The target is a DUF6538 domain-containing protein from Vibrionaceae.

Target sequence: MYLQKAPNGVYQTRICVPKPLQSFGYPFDIKVSLRTKERSEAIARNFIVANYLRLAIGSIDPSHPPKFAHFKSVLDQKIDNIRHTFAAESISYGHPKFRPFESGVIS

Starting minibinder sequence: SEEEKIKAEKRFVKVLIEPLKENMAIILSEDADDDDKAVRLVKKHAKQMIEQIKNKELKAKAKRKADKILKKAERILERRKRQ

A model of the two together, with the target as the first chain:
């Protein structure tokens, strides 16, 4: 999993998708924009996003994964919720949308 | 079940600790002017995540592991300032 600076200077989190999921139509990697050009903010946002991505991908049964389009739709919604906390600079990890270790949030 | 909740929290602790190590390594690799700010922000988020852990033993374990990683990074940064 990598923190990367895109050509336009905006940082992004990149995680490689496990090979078994790729055989079911998942991409090689998933990239999530951190919406900042500032290194220290990018690192902190990377920590949050990387934690969620590992939990979300790790919760997939590799022998019976959801369709990637469905997984991506749920992922995008969760990432968008996380991004709202970036703007507020106040993160409520008790909020239902930020409880990544609850099975309903991750699966 | 309670067993499933504990299993989920054990996994959460593992997944929290691995990115914490990686982010500290990223910070330490560049010796940048904003390293102290980066550590402070990551530390804040790690503490908030650890507070979500309901099992007291797992929370204490996560605190110990996170503190070890963070204090090591802080000592390296402090050493760099004195040189």
């Amino acid at each position: 999993m990598y923190l990367q600076k895109a050509p336009n200077g905006v940082y992004q989190t990149r995680i490689c998708v496990p090979k078994p999921l790729q055989s079911f139509g998942y991409p090689f990697d998933i990239k999530v924009s951190l919406r900042t050009k500032e290194r220290s903010e990018a690192i902190a946002r990377n920590f949050i996003v990387a934690n969620y991505l590992r939990l979300a991908i790790g919760s997939i049964d590799p022998s019976h994964p959801p369709k990637f389009a469905h997984f991506k739709s749920v992922l995008d919604q969760k990432i968008d919720n996380i991004r709202h906390t970036f703007a507020a600079e106040s993160i409520s990890y008790g909020h239902p949308k930020f409880r990544p270790f609850e099975s309903g949030v991750i699966s | 079940s309670e067993e499933e909740k504990i299993k989920a929290e054990k996994r959460f602790v593992k997944v929290l600790i691995e990115p914490l190590k990686e982010n500290m390594a990223i910070i330490l690799s560049e010796d940048a002017d904003d390293d102290d700010k980066a550590v402070r922000l990551v530390k804040k988020h790690a503490k908030q995540m650890i507070e979500q852990i309901k099992n007291k033993e797992l929370k204490a374990k996560a605190k110990r592991k996170a503190d070890k990683i963070l204090k090591k990074a802080e000592r390296i940064l402090e050493r760099r300032k004195r040189q």

All structures and binding outcomes described here are computational predictions, and none has been measured.

## Trial 1

What happens when the binder receives N23M and D34W?

Prediction: The pair is strongly deleterious. In the parent, N23 on the first helix lies against target I43 and F47 and hydrogen-bonds to N46. Loop residue D34 forms a salt bridge with target R39 and a hydrogen bond to the S40 backbone. Losing these polar partners may explain the result, but the variant cannot be reliably placed on the target.

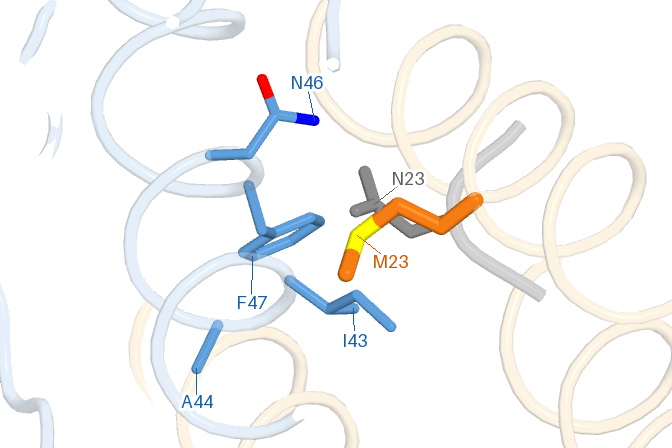
N23M near target I43, N46 and F47, with the old side chain gray, the new one orange and target residues blue. These views use one predicted model apiece and draw its polar contacts as dashes; only those that persist from model to model count as bonds in the text.

## Trial 2

How do H45Y and Q48F, on the binder's second helix, affect binding?

Prediction: Together they are deleterious. Y45 keeps the histidine's contacts with target A44, F47 and I48 but loses its hydrogen bond to Y93. Q48 also touches target Y93, whereas F48 finds no lasting partner. The larger rings seem to give up contact without adding any.

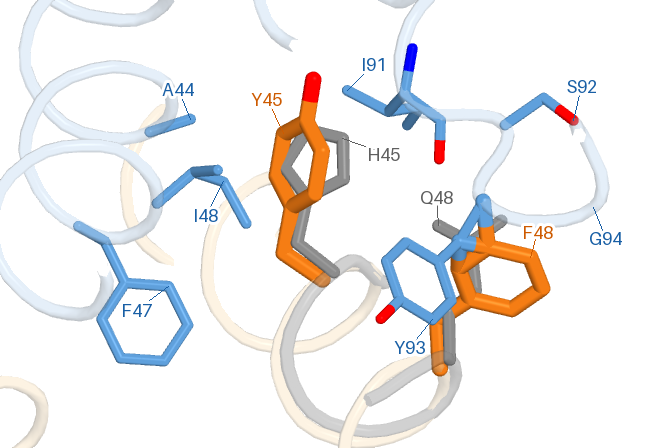
H45Y and Q48F beside target A44, F47, I48 and Y93.

## Trial 3

What follows from combining F12Y with A38L?

Prediction: The effect is strongly deleterious, and no dependable complex emerges. Binder F12 normally meets target L55 and F101, a nonpolar setting that may not suit a hydroxyl. Binder A38 rests against target S40, where leucine may be too large. Either could be responsible.

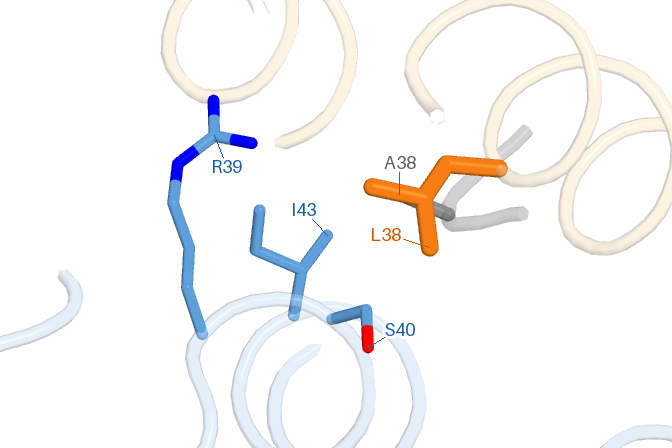
A38L near target R39, S40 and I43.

## Trial 4

What comes of I27V with V42L?

Prediction: These substitutions are beneficial, and the variant becomes the parent. V27, ending the first helix, retains contact with target I43 and a backbone hydrogen bond to R39. L42 stays against target I43 and F47 but leaves A44, while binder L16 gains contact with F47. Shifting bulk between the helices may improve the nonpolar fit, though neither substitution is tested alone.

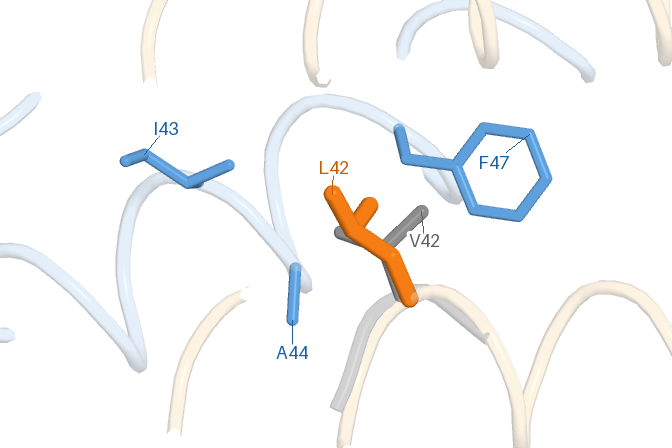
V42L beside target I43, A44 and F47.

## Trial 5

How does the binder respond to V15L and L41G?

Prediction: The combination is deleterious. On the first helix, L15 reproduces valine's contacts with target N51, R54 and L55. On the second, G41 only grazes target A44, which leucine covers. Glycine removes nonpolar surface and tends to destabilize helices, making it the likelier cause.

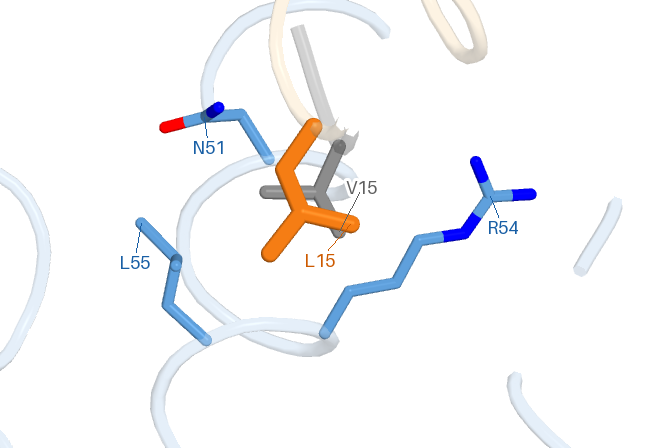
V15L beside target N51, R54 and L55.

## Trial 6

What do R11N and L42I do together?

Prediction: They are deleterious. Binder R11 reaches from the first helix to target G58 and hydrogen-bonds to the R54 backbone, while the shorter asparagine merely brushes L55. Binder I42 keeps target F47 but trades I43 for A44. The lost reach at position 11 is a plausible cost, although the effects are not separated.

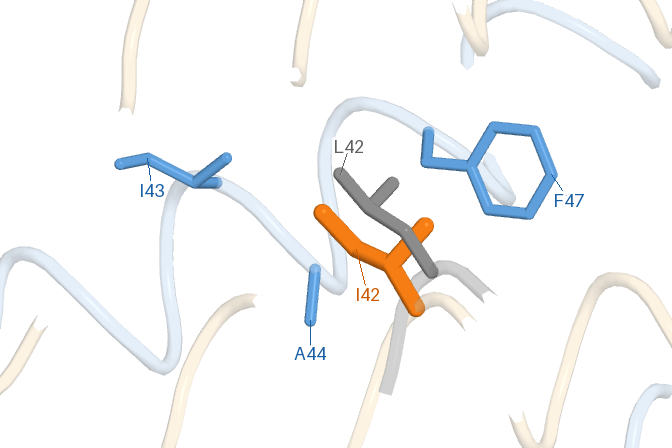
L42I beside target I43, A44 and F47.

## Trial 7

What is the effect of K37Y and L42H on the second helix?

Prediction: This pairing is strongly deleterious, leaving the binder's placement uncertain. Tyrosine cannot reproduce the salt bridge from binder K37 to target E38. Histidine puts a polar ring where leucine meets target I43 and F47. Both are plausible liabilities.

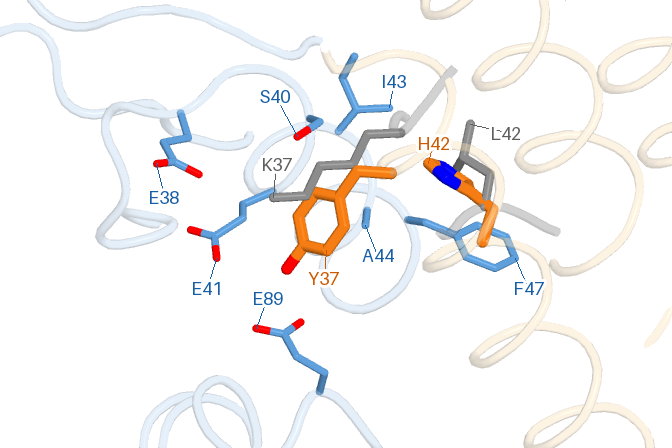
L42H and K37Y near target E38, S40, I43 and F47.

## Trial 8

How do L16Q and K54Y fare?

Prediction: They are strongly deleterious, with no trustworthy bound arrangement. Binder L16 touches target F47, while binder K54, in a loop, has no persistent partner on the target. Glutamine may weaken the nonpolar patch or the binder's own core, but a contribution from K54Y cannot be excluded.

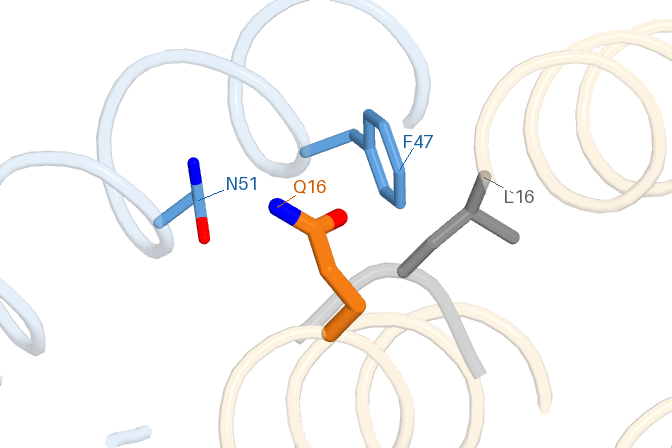
L16Q near target F47 and N51.

## Trial 9

Does K44R alone change anything?

Prediction: It is neutral and is not carried forward. Lysine on the second helix only skims target E89, and arginine makes no sustained contact. Exchanging positive side chains at this fringe appears to matter little.

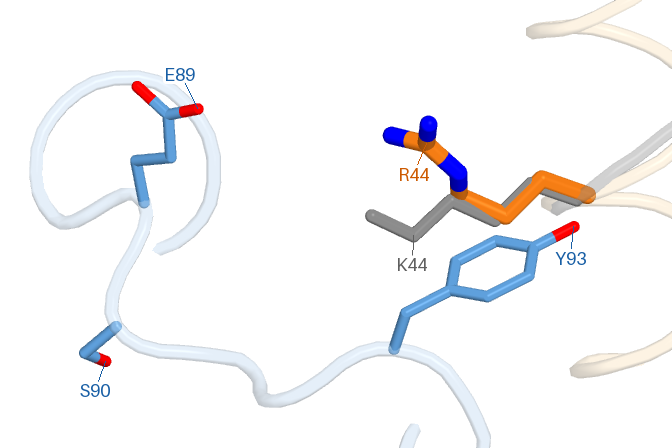
K44R near target E89, S90 and Y93.

## Trial 10

What results from R11Y with M49L?

Prediction: The pair is beneficial and gives the next parent. Y11 preserves the hydrogen bond to the target R54 backbone and the G58 contact, and it also lies against R54 and L55. On the second helix, L49 keeps target F47 and N51 but lets go of I48. The ring's broader coverage may help, though the gain belongs to the pair.

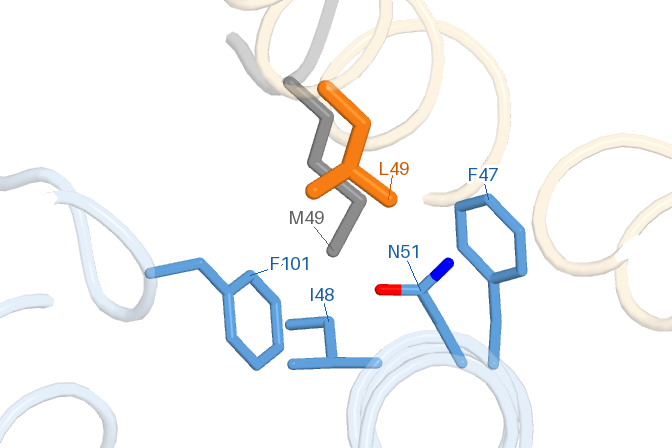
M49L beside target F47, I48 and N51.

## Trial 11

What happens with P19A and L42I?

Prediction: The outcome is neutral, so the parent stays. Within the first helix, P19 touches target F47, A50 and R54, whereas alanine touches F47 and N51. Binder I42 again exchanges target I43 for A44. Isoleucine may be tolerable here, or alanine's better helix-forming tendency may offset a cost.

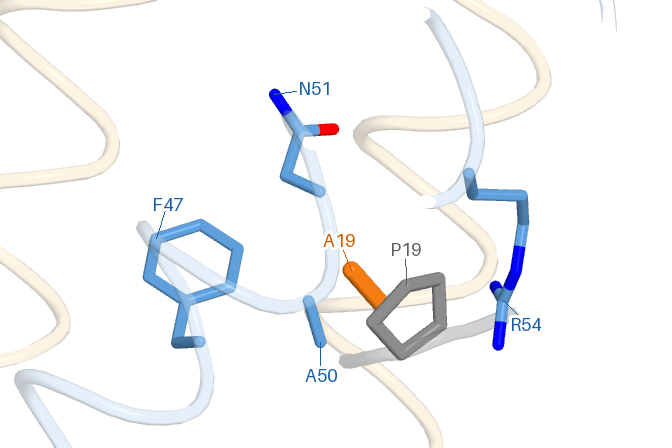
P19A beside target F47, A50, N51 and R54.

## Trial 12

How does P19T fare by itself?

Prediction: This substitution is beneficial and is carried into the parent. Threonine retains target F47 and A50, adds N51 and hydrogen-bonds to R54, although binder E18 loses its salt bridge to that arginine. With both a methyl and a hydroxyl, threonine seems suited to this boundary between nonpolar and polar surface. Removing proline may also relax the helix.

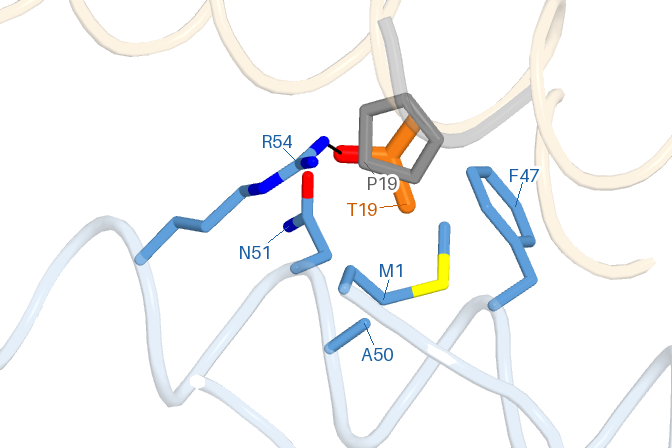
P19T beside target F47, A50, N51 and R54.

## Trial 13

What if T19P and V27I restore the starting residues at these positions?

Prediction: The reversal is strongly deleterious. Binder P19 loses target N51 and the hydrogen bond to R54. Binder I27 still touches target I43, but the backbone hydrogen bonds from positions 26 and 27 to R39 disappear. Trial 12 points to a cost from proline, and isoleucine may add to it.

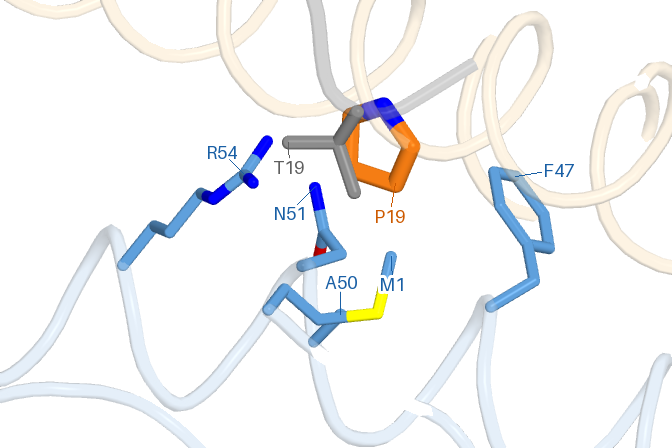
T19P beside target F47, A50, N51 and R54.

## Trial 14

How do A32W and A38S affect the design?

Prediction: Their joint effect is deleterious. In the binder's loop, W32 touches target R39 just as alanine does, but neighboring E30 loses its salt bridge to R39. Binder S38 makes only faint contact with target S40 and I43. Tryptophan may disturb the loop, and serine may fit less snugly than alanine.

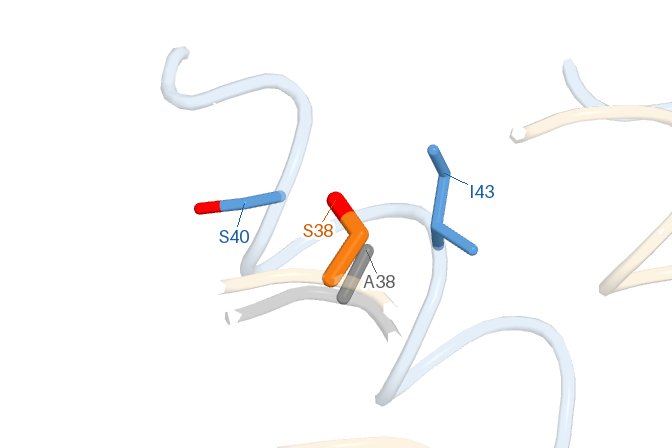
A38S near target S40 and I43.

## Trial 15

What do I26P and L41F bring?

Prediction: They prove deleterious. Binder P26 keeps a backbone hydrogen bond to target R39 but loses isoleucine's contacts with L3 and I43, and nearby binder N23 also leaves I43. Binder F41 retains target A44 and adds E41. That addition seemingly fails to offset the lost packing and possible helix distortion from proline.

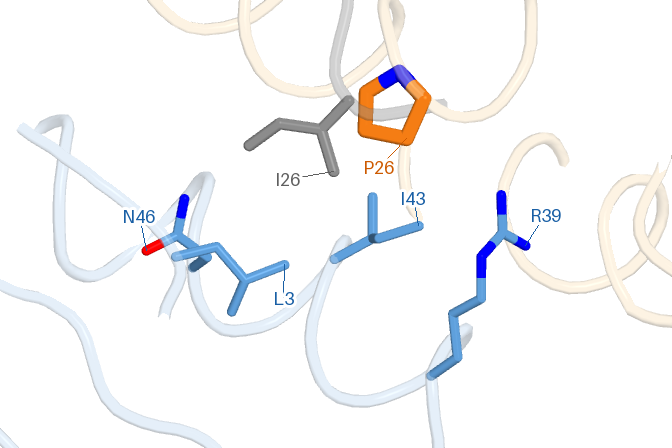
I26P near target L3, R39 and I43.

## Trial 16

What is the outcome of E22M with D34W?

Prediction: Replacing both acidic residues is deleterious. On the first helix, M22 still touches target M1 but cannot form glutamate's salt bridge to R54. Binder W34 gives up aspartate's interactions with target R39 and S40. New polar contacts elsewhere, including binder E18 with target R54, apparently do not compensate.

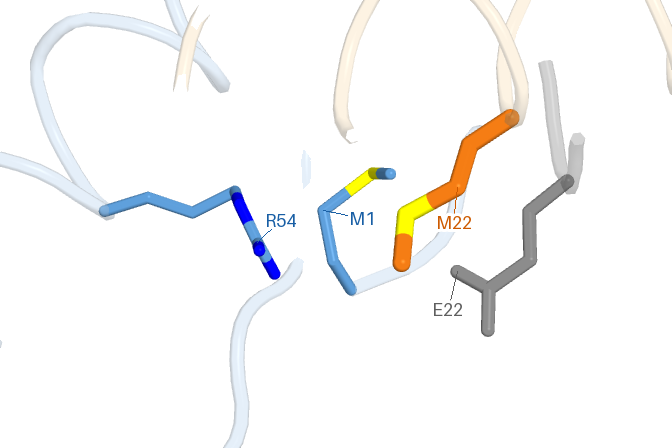
E22M beside target M1 and R54.

## Trial 17

What does I26L do on its own?

Prediction: The swap is neutral and is not kept. Leucine preserves the contacts with target L3 and I43 and the backbone hydrogen bond to R39, so either isomer seems to fit. Nearby, binder D34 loses its salt bridge to target R39 while binder S29 gains a hydrogen bond to it, suggesting some flexibility in the loop.

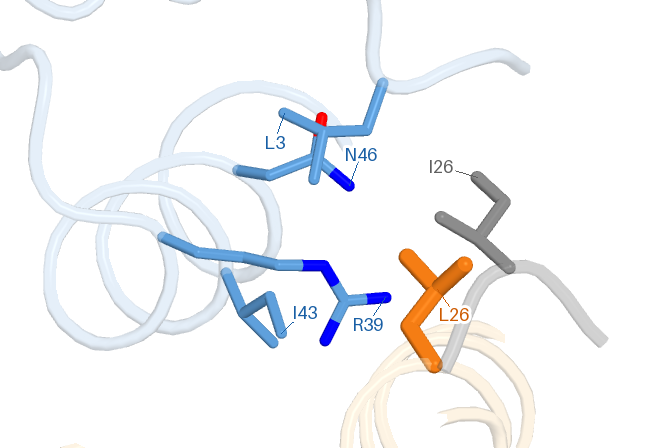
I26L beside target L3, R39 and I43.

## Trial 18

How does the binder take L16Y and I26Y?

Prediction: The tyrosines are neutral together, leaving the parent unchanged. Y16 keeps a backbone hydrogen bond to target N51 and gains contact with F47. Y26 maintains isoleucine's contacts and adds a hydrogen bond to the target L3 backbone. The contacts do not explain why these additions bring no gain.

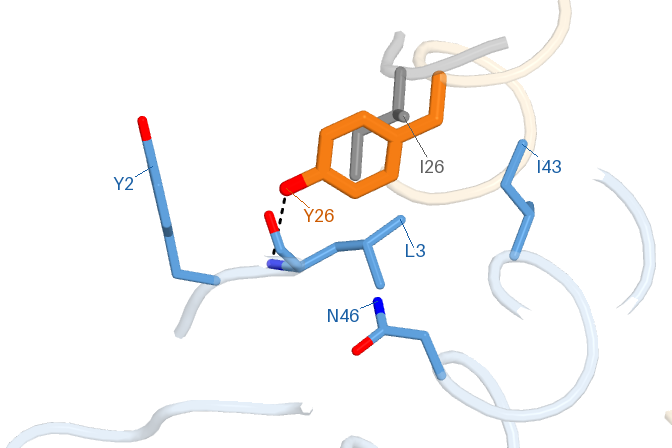
I26Y beside target Y2, L3, I43 and N46.

## Trial 19

What follows from K37N and A38L?

Prediction: The combination is strongly deleterious. Binder N37 loses lysine's salt bridge to target E38 and its contact with S40. Binder L38 spreads across target S40, I43 and A44, while binder D34 loses its hydrogen bond to the S40 backbone. As in trial 3, leucine may crowd this spot, though it is never tested alone.

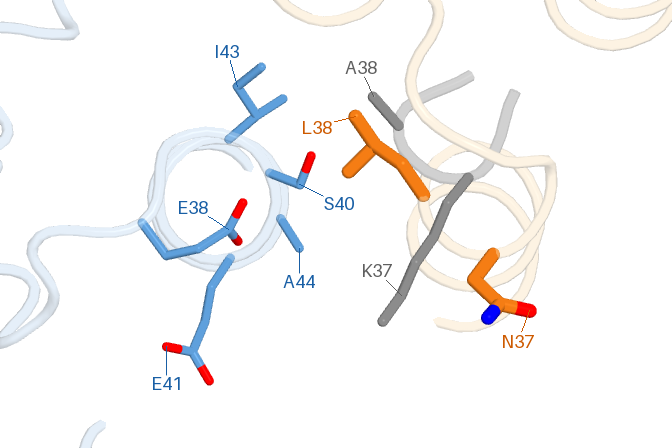
A38L and K37N near target E38, S40, I43 and A44.

## The final design

The best design is the parent from trial 12, carrying R11Y, P19T, I27V, V42L and M49L. Its interface is modelled with confidence, and it is predicted to bind far better than the starting design.

Final sequence: SEEEKIKAEKYFVKVLIETLKENMAIVLSEDADDDDKAVRLLKKHAKQLIEQIKNKELKAKAKRKADKILKKAERILERRKRQ

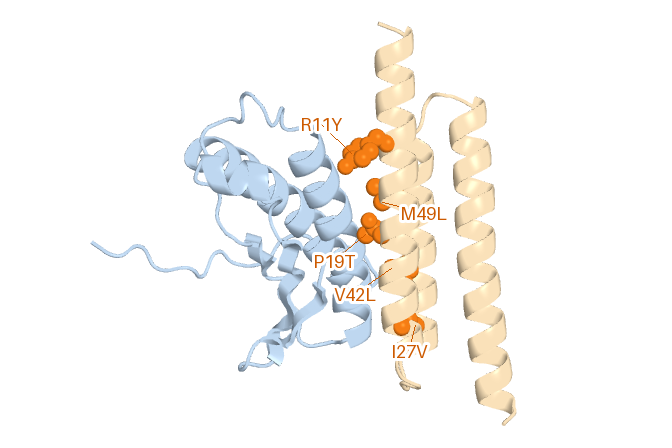
The final complex, with the target pale blue, the binder pale orange and side chains that differ from the start as orange spheres.

## What this target wants

The predictions favor a largely nonpolar face over target I43, A44, F47 and I48, supplied by binder L20, V27, L41, L42, H45, A46 and L49. Binder position 26 covers target L3 and I43 and accepts isoleucine, leucine or, alongside L16Y, tyrosine. Toward target L55 and G58, the favored design uses aromatic Y11 and F12 with a compact V15.

Polar partners surround this face. The clearest single gain is threonine at binder position 19, which touches target F47 and hydrogen-bonds to R54. The predictions also favor keeping binder N23 by target N46, E22 by R54, the acidic E30, D34 and D35 around R39, and K37 by E38.

Most warnings come from paired substitutions and remain tentative. The predictions disfavor proline at binder positions 19 and 26, glycine at 41, polar replacements at 16 and 42 such as glutamine and histidine, and loss of charge at 22, 34 or 37. At position 38, facing target S40, they favor keeping a small alanine over either serine or leucine.